# Mutational analysis of a minibinder against a bacterial Fe-S metabolism associated domain

The binder covers a mostly helical surface of a bacterial Fe-S metabolism associated domain-containing protein, where charged side chains flank a hydrophobic patch and a serine-bearing loop. All structures and outcomes here are unverified model predictions, not measurements.

Target sequence: MTIATFDDVEAEFEALDDWDDRYRLLIDLGRALPPMPEALKTDATRVRGCASQVWLHTRHDGDVLRFAADSDAAIVKGLVALVLMLADGRPAGAIDAAAIRARLDALGLAKHLSSNRTQGLASMVARIGDLAREAA

Starting binder, 63 residues: MSRSERAEEEYRALREEFMEDLQDFKENGVPEEFYERNRKIKMRVLARFRREIDRVAREERRQ

Predicted structure:
């Protein structure tokens, strides 16, 4: 299964009636996430509010921000990949945490994630919003 | 680390992740039907993952 954009994920989630396959899509998305260099996995890049380990780093690439992120949990890593699809390669002023949250909520993930995973996802999105505001 | 060793680590991490989720559902008192449906889904995902790991391990032994 090949997924290139968040719109592709939305289409696939809507087409799949089976949460088995949706979980597998998340795992595959996480496996496709570029590995974060170990040097960037520090206390400073650690995302607070996540039960599993999640790291997030940003850098300028001309007029846009690039994000590197990673996690030690397979489903969480898939969620990280989704968040990056919405944030990566955008101007700092175009990155809107509330808009990202709304796109993720529309997938219906909260109905199948534990409260810890839901809180962790919200923390990741809030962190991206913070980083975008700081970069602007 | 070999392909099969990486796969075993990934399986173990996924299983722990799913067990944590199921424990969280119990602690939050979700309806029993919701819990059982979610548990069955997670068990099927793990079983499929286990079969893939066993396939990879067999391929490595033939090397």
């Amino acid at each position: 299964m090949t997924i290139a954009t968040f719109d592709d994920v939305e289409a696939e989630f809507e087409a799949l009636d089976d949460w088995d396959d949706r979980y597998r899509l998340l795992i595959d998305l996480g496996r496709a996430l570029p590995p974060m260099p170990e040097a960037l996995k520090t206390d400073a890049t650690r995302v607070r509010g996540c039960a599993s380990q999640v790291w997030l780093h940003t850098r300028h690439d001309g007029d846009v921000l690039r994000f590197a992120a990673d996690s030690d949990a397979a489903i969480v890593k898939g969620l990280v990949a989704l968040v990056l699809m919405l944030a990566d390669g955008r101007p700092a002023g175009a990155i809107d945490a509330a808009a990202i949250r709304a796109r993720l909520d529309a997938l219906g993930l909260a109905k199948h994630l534990s409260s810890n995973r839901t809180q962790g996802l919200a923390s990741m999105v809030a962190r991206i919003g913070d980083l975008a505001r700081e970069a602007a | 680390m070999s392909r099969s060793e990486r796969a075993e680590e990934e399986y173990r991490a996924l299983r722990e992740e799913f067990m944590e989720d199921l424990q969280d559902f119990k602690e939050n008192g979700v309806p029993e039907e919701f819990y059982e449906r979610n548990r069955k889904i997670k068990m099927r995902v793990l079983a499929r993952f286990r079969r893939e790991i066993d396939r990879v391990a067999r391929e490595e032994r033939r090397q």

The binder presents two helices. The first runs past target Arg31, Ile75 and Ser114–Arg117, and the second lies along target Trp19–Arg24. Each mutant is built on and compared with the incumbent, the best design so far. Residues belong to the binder unless assigned to the target.

1. If Phe18→Ile/Glu20→Gln is applied, predicted binding stays about flat. Phe18 rests against target Tyr23 and Ile75, whereas the smaller Ile only grazes Ile75. Neutral Gln20 gives up the salt bridge to target Arg117. A new hydrogen bond from Lys42 to the backbone of target His112 may offset these losses. The starting design remains the incumbent.

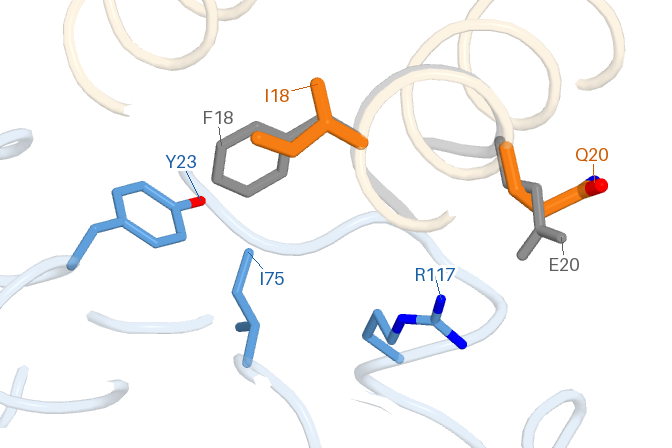
Phe18→Ile/Glu20→Gln near target Tyr23, Ile75 and Arg117, with old side chains gray, new ones orange and target residues blue. Only one of the repeated predictions is pictured each time, with dashes for its possible hydrogen bonds; the text counts only contacts that most of the models share.

2. For Ala7→Arg/Phe49→Glu, the model predicts improved binding. Glu49 replaces a ring lying against target Arg31 with a salt bridge to it. Arg7 brings a like charge near the same arginine, so the acid is the likelier source of the gain, although neither mutation is tested alone. Both are carried forward.

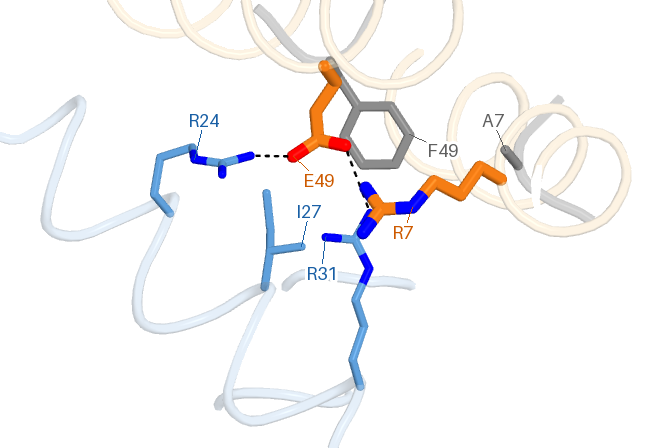
Phe49→Glu and Ala7→Arg beside target Arg24, Ile27 and Arg31.

3. The Phe25→Ile/Lys42→Thr mutant loses predicted strength against the incumbent. Phe25 spans target Leu113 and Ser114, but Ile reaches only the serine. Thr42 loses the lysine's hydrogen bond to target Tyr23. Both replacements may be too short for their sites, and neither is kept.

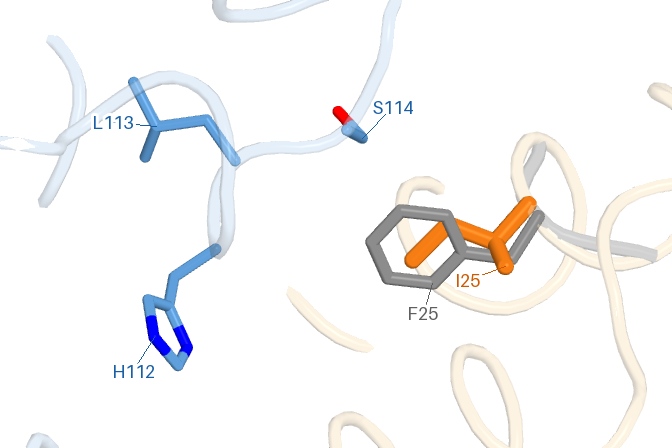
Phe25→Ile next to target His112, Leu113 and Ser114.

4. With Ala13→Ile/Asp21→Ile, expected binding drops sharply, and the model cannot place the binder reliably. In the incumbent, Ala13 merely brushes target Asp72, while Asp21 hydrogen-bonds to target Ser114 and pairs with target Arg117. Isoleucine can do neither, which plausibly explains the drop, though added bulk at position 13 may contribute. The pair is discarded.

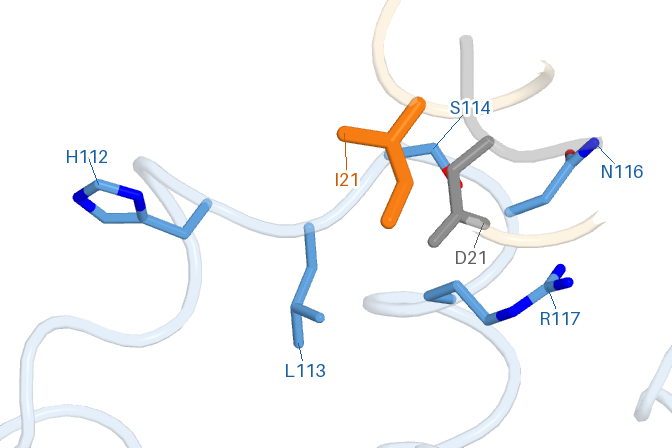
Asp21→Ile among target His112, Leu113, Ser114, Asn116 and Arg117.

5. The model reports impaired binding for Glu10→Tyr/Phe25→Leu. Tyr10 lies against target Arg31 and hydrogen-bonds to it, but the salt bridge is gone. Leu25, like Ile before it, misses target Leu113. Leu14 also loses touch with target Ala74 and Ile75. The incumbent stands.

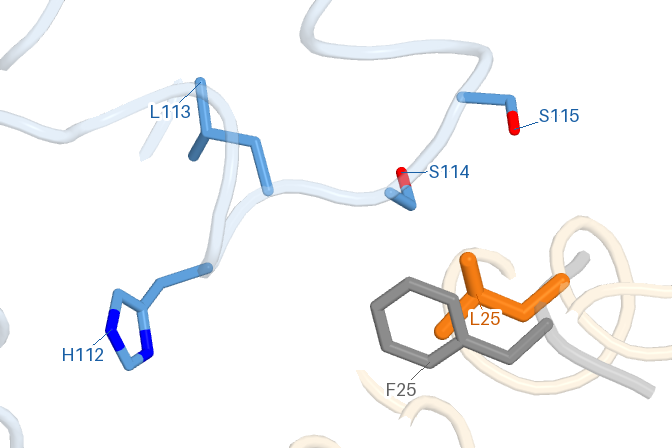
Phe25→Leu alongside target His112 through Ser115.

6. The Asp24→Asn/Phe34→Lys mutant gains predicted strength over the incumbent. Asn24 keeps the contact with target Ser114 and the hydrogen bonds to the side chain and backbone of target Ser115, and it now also meets target Asn116. A neutral amide may suit this uncharged polar stretch better than an acid. Position 34 only skims target Lys111 in either form. Both mutations are retained.

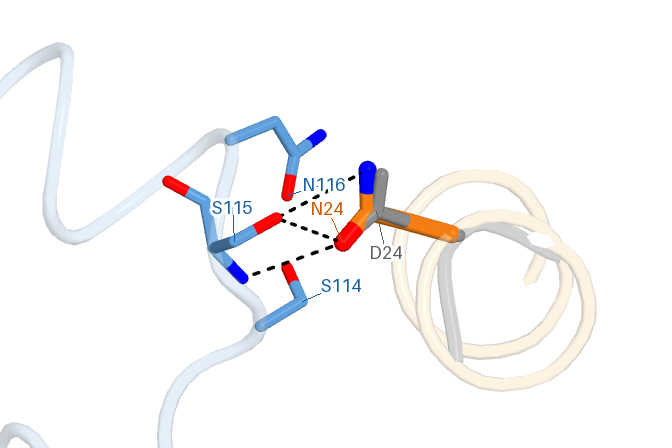
Asp24→Asn with target Ser114, Ser115 and Asn116.

7. If Asn38→Met/Arg48→Lys is applied, computed binding goes up. Met38 settles against target His112, which Asn hardly reaches. Lys48 stays near the like charge of target Arg24 but forms salt bridges with target Asp20 and Asp21 that the incumbent's Arg48 lacks. Either gain could outweigh the lost contact between Phe18 and target Tyr23. This mutant becomes the incumbent.

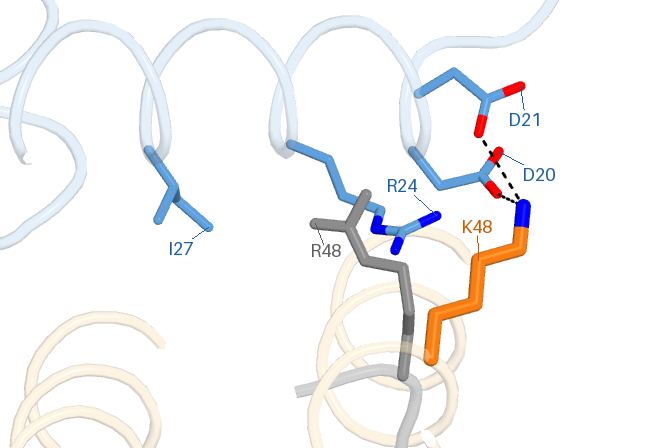
Arg48→Lys near target Asp20, Asp21, Arg24 and Ile27.

8. For Asn24→Tyr/Glu49→Trp, the prediction is severely impaired binding, with no dependable placement of the binder. Large rings replace both the amide that bonds to target Ser115 and the acid that by now bridges target Arg24 and Arg31. Lost polar pairing and crowding are both plausible causes. Neither mutation is kept.

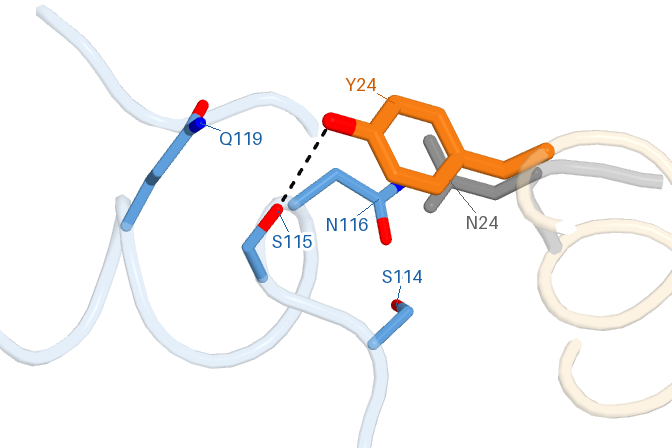
Asn24→Tyr beside target Ser114, Ser115, Asn116 and Gln119.

9. The Arg7→Gln/Glu17→Tyr/Asn24→Ser/Arg44→Glu mutant is predicted to be far weaker, and its position on the target is uncertain. In the incumbent, Glu17 hydrogen-bonds to the backbone of target Ala74, Ile75 and Val76, an arrangement tyrosine is unlikely to reproduce. Glu44 puts an acid where arginine pairs with target Asp20. Ser24 shortens the side chain facing target Ser115, and Gln7 removes a like charge near target Arg31. The effects cannot be separated, and the whole set is dropped.

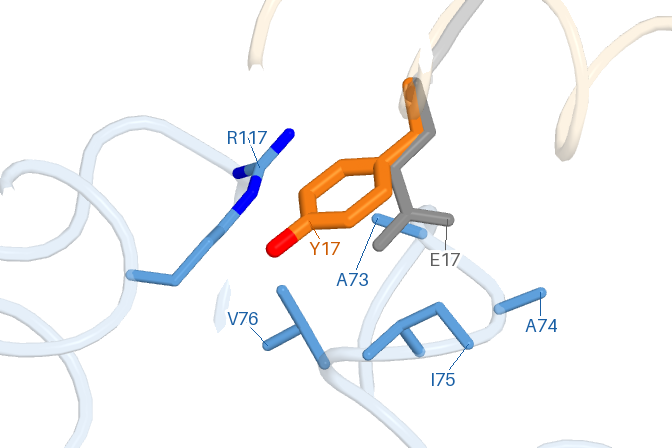
Glu17→Tyr, with the mutant overlaid on the earlier design's pose, near target Ala73–Val76 and Arg117.

10. With Lys42→Phe/Glu52→Asp, predicted binding rises. Phe42 trades a hydrogen bond to target Tyr23 for contact between rings, and Phe18 regains that tyrosine, although Ile41 loses it. Asp52 forms a salt bridge with target Arg24, where the longer glutamate has no stable partner. Ring packing and charge pairing may both help, and both mutations are carried forward.

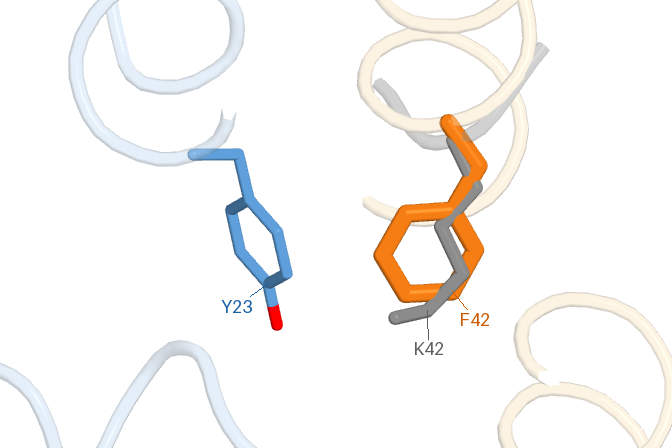
Lys42→Phe next to target Tyr23.

11. The model indicates essentially unaltered binding for Phe25→Tyr/Arg44→Lys. Tyr25 adds hydrogen bonds to the backbone of target Leu113 and Ser114 but no longer packs against the leucine. Lys44 still touches target Asp20, without the salt bridge. Gains and losses may cancel, and the incumbent is unchanged.

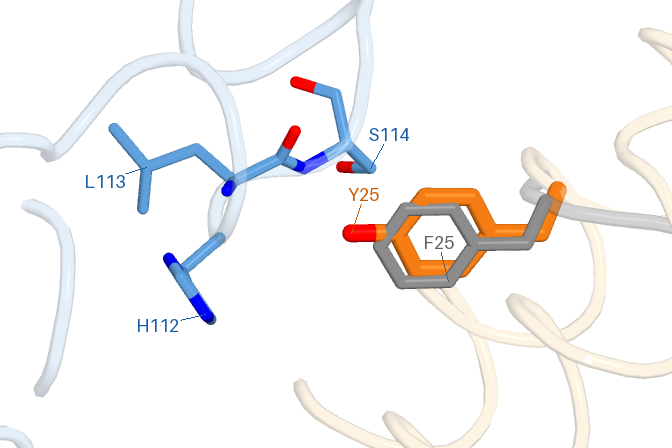
Phe25→Tyr by target His112, Leu113 and Ser114.

12. The Tyr11→Leu/Lys26→Arg/Val56→Ile/Arg62→Ala mutant gains modelled strength over the incumbent. None of these positions makes lasting contact with the target before or after, so the interface does not explain the result. An effect on the binder's own helices is possible. All four mutations are retained.

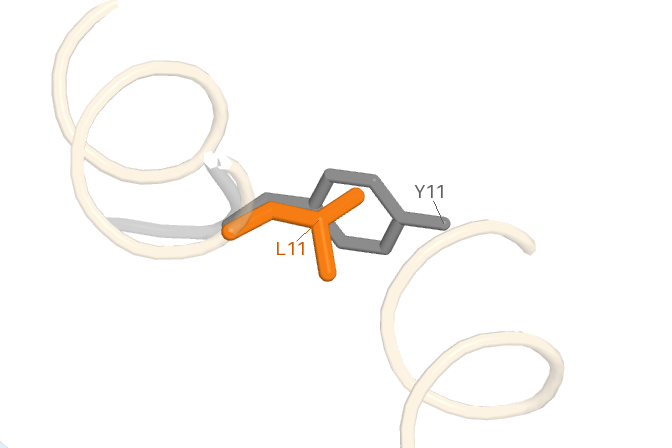
Tyr11→Leu, with no target residue close enough to be drawn.

13. If Lys48→Gln/Glu49→Pro is applied, expected binding falls steeply. Gln48 loses the salt bridges to target Asp20 and Asp21, and Pro49 loses those to target Arg24 and Arg31. Proline also lacks the backbone NH that a helix needs and may distort the second helix. The mutant is set aside.

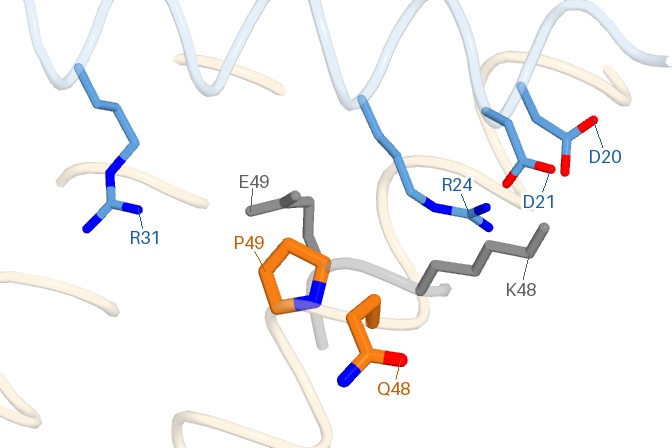
Lys48→Gln/Glu49→Pro facing target Asp20, Asp21, Arg24 and Arg31.

14. For Phe18→Tyr/Arg37→Pro, the model predicts greatly impaired binding. Tyr18 holds neither target Tyr23 nor Ile75, and Pro37 abandons the arginine's hydrogen bond and packing with target His112. Phe25 and Phe42 also slip off target Leu113 and Tyr23, respectively. This suggests a wider shift, perhaps from another helical proline or from a hydroxyl in a nonpolar site. Neither mutation is kept.

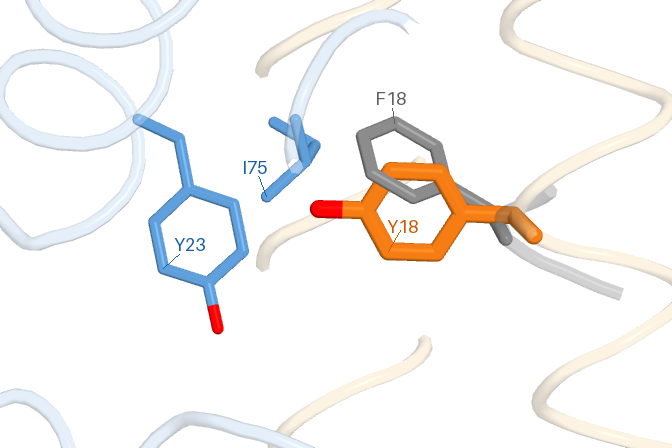
Phe18→Tyr near target Tyr23 and Ile75.

15. The Phe18→Trp/Lys34→Asn mutant loses much of the incumbent's predicted strength. Trp18 still meets target Tyr23 and Ile75, and Asn34 gives up only a marginal contact with target Lys111. Elsewhere, Glu20 loses its salt bridge to target Arg117, and Arg37 no longer rests on target His112. The larger ring may displace its neighbors, but the contacts do not clearly account for so large a drop. The incumbent stays.

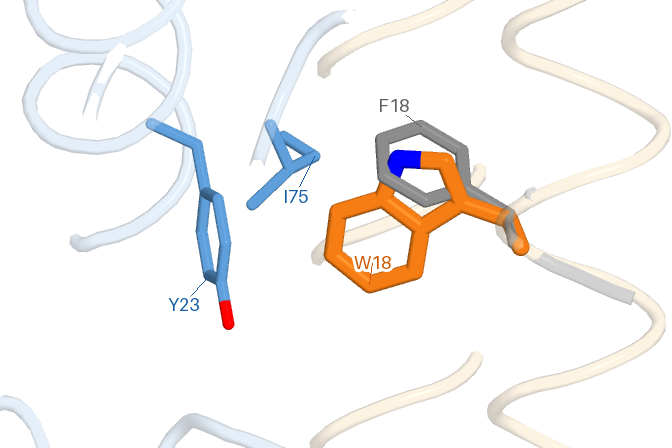
Phe18→Trp near target Tyr23 and Ile75.

16. With Asp21→Leu/Met38→Asp, computed binding goes down sharply. Leu21 touches target Arg117 but cannot form the salt bridge or the hydrogen bond to target Ser114. Asp38 exchanges packing against target His112 for a hydrogen bond, while Arg37 loses its own bond to that histidine. As in mutant 4, a hydrophobic residue at position 21 accompanies a large loss, suggesting that the acid matters. Both mutations are discarded.

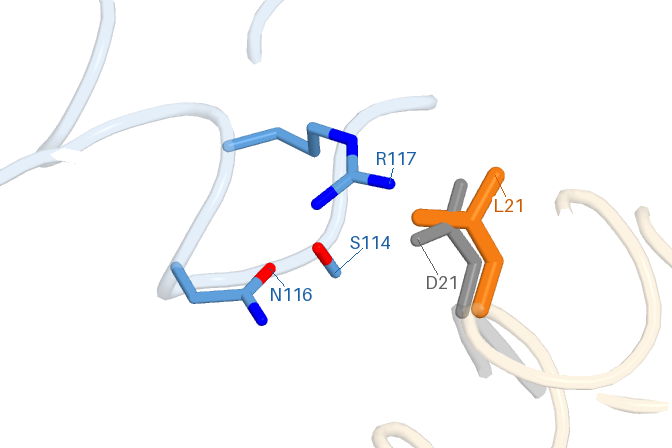
Asp21→Leu beside target Ser114, Asn116 and Arg117.

The best design is mutant 12, which also carries the mutations of mutants 2, 6, 7 and 10. Its predicted binding is far better than that of the starting design, and its interface is modelled with confidence.

Final binder: MSRSERREEELRALREEFMEDLQNFRENGVPEEKYERMRKIFMRVLAKERRDIDRIAREERAQ

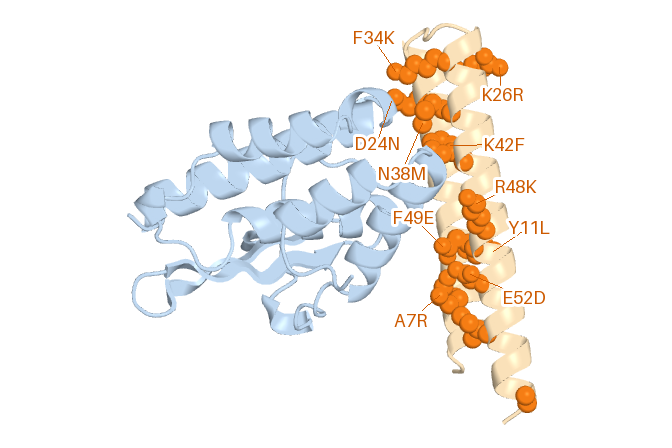
The final complex, with the target pale blue, the binder pale orange and side chains that differ from the start shown as orange spheres.

On the first helix, the predictions favor acids at positions 10 and 21, facing target Arg31 and Arg117, and they retain Glu17 against the backbone of target Ala74 and Ile75. Asn24 suits target Ser115 and Asn116. Leu14 and Phe18 cover the hydrophobic patch around target Ile75, and an aromatic ring at position 25 fits the target's Leu113–Ser114 loop.

On the second helix, they favor complementary charges: basic residues at 44 and 48 for target Asp20 and Asp21, and acids at 49 and 52 for target Arg24, with Glu49 also reaching Arg31. Phe42 covers target Tyr23, while Arg37 and Met38 engage target His112.

The predictions disfavor hydrophobic residues at 21, aliphatic ones at 25, rings larger than phenylalanine at 18, bulky aromatics in place of the polar residues at 10, 17, 24 and 49, and proline in the second helix. Every mutant combines several mutations, so each single-position preference remains an inference.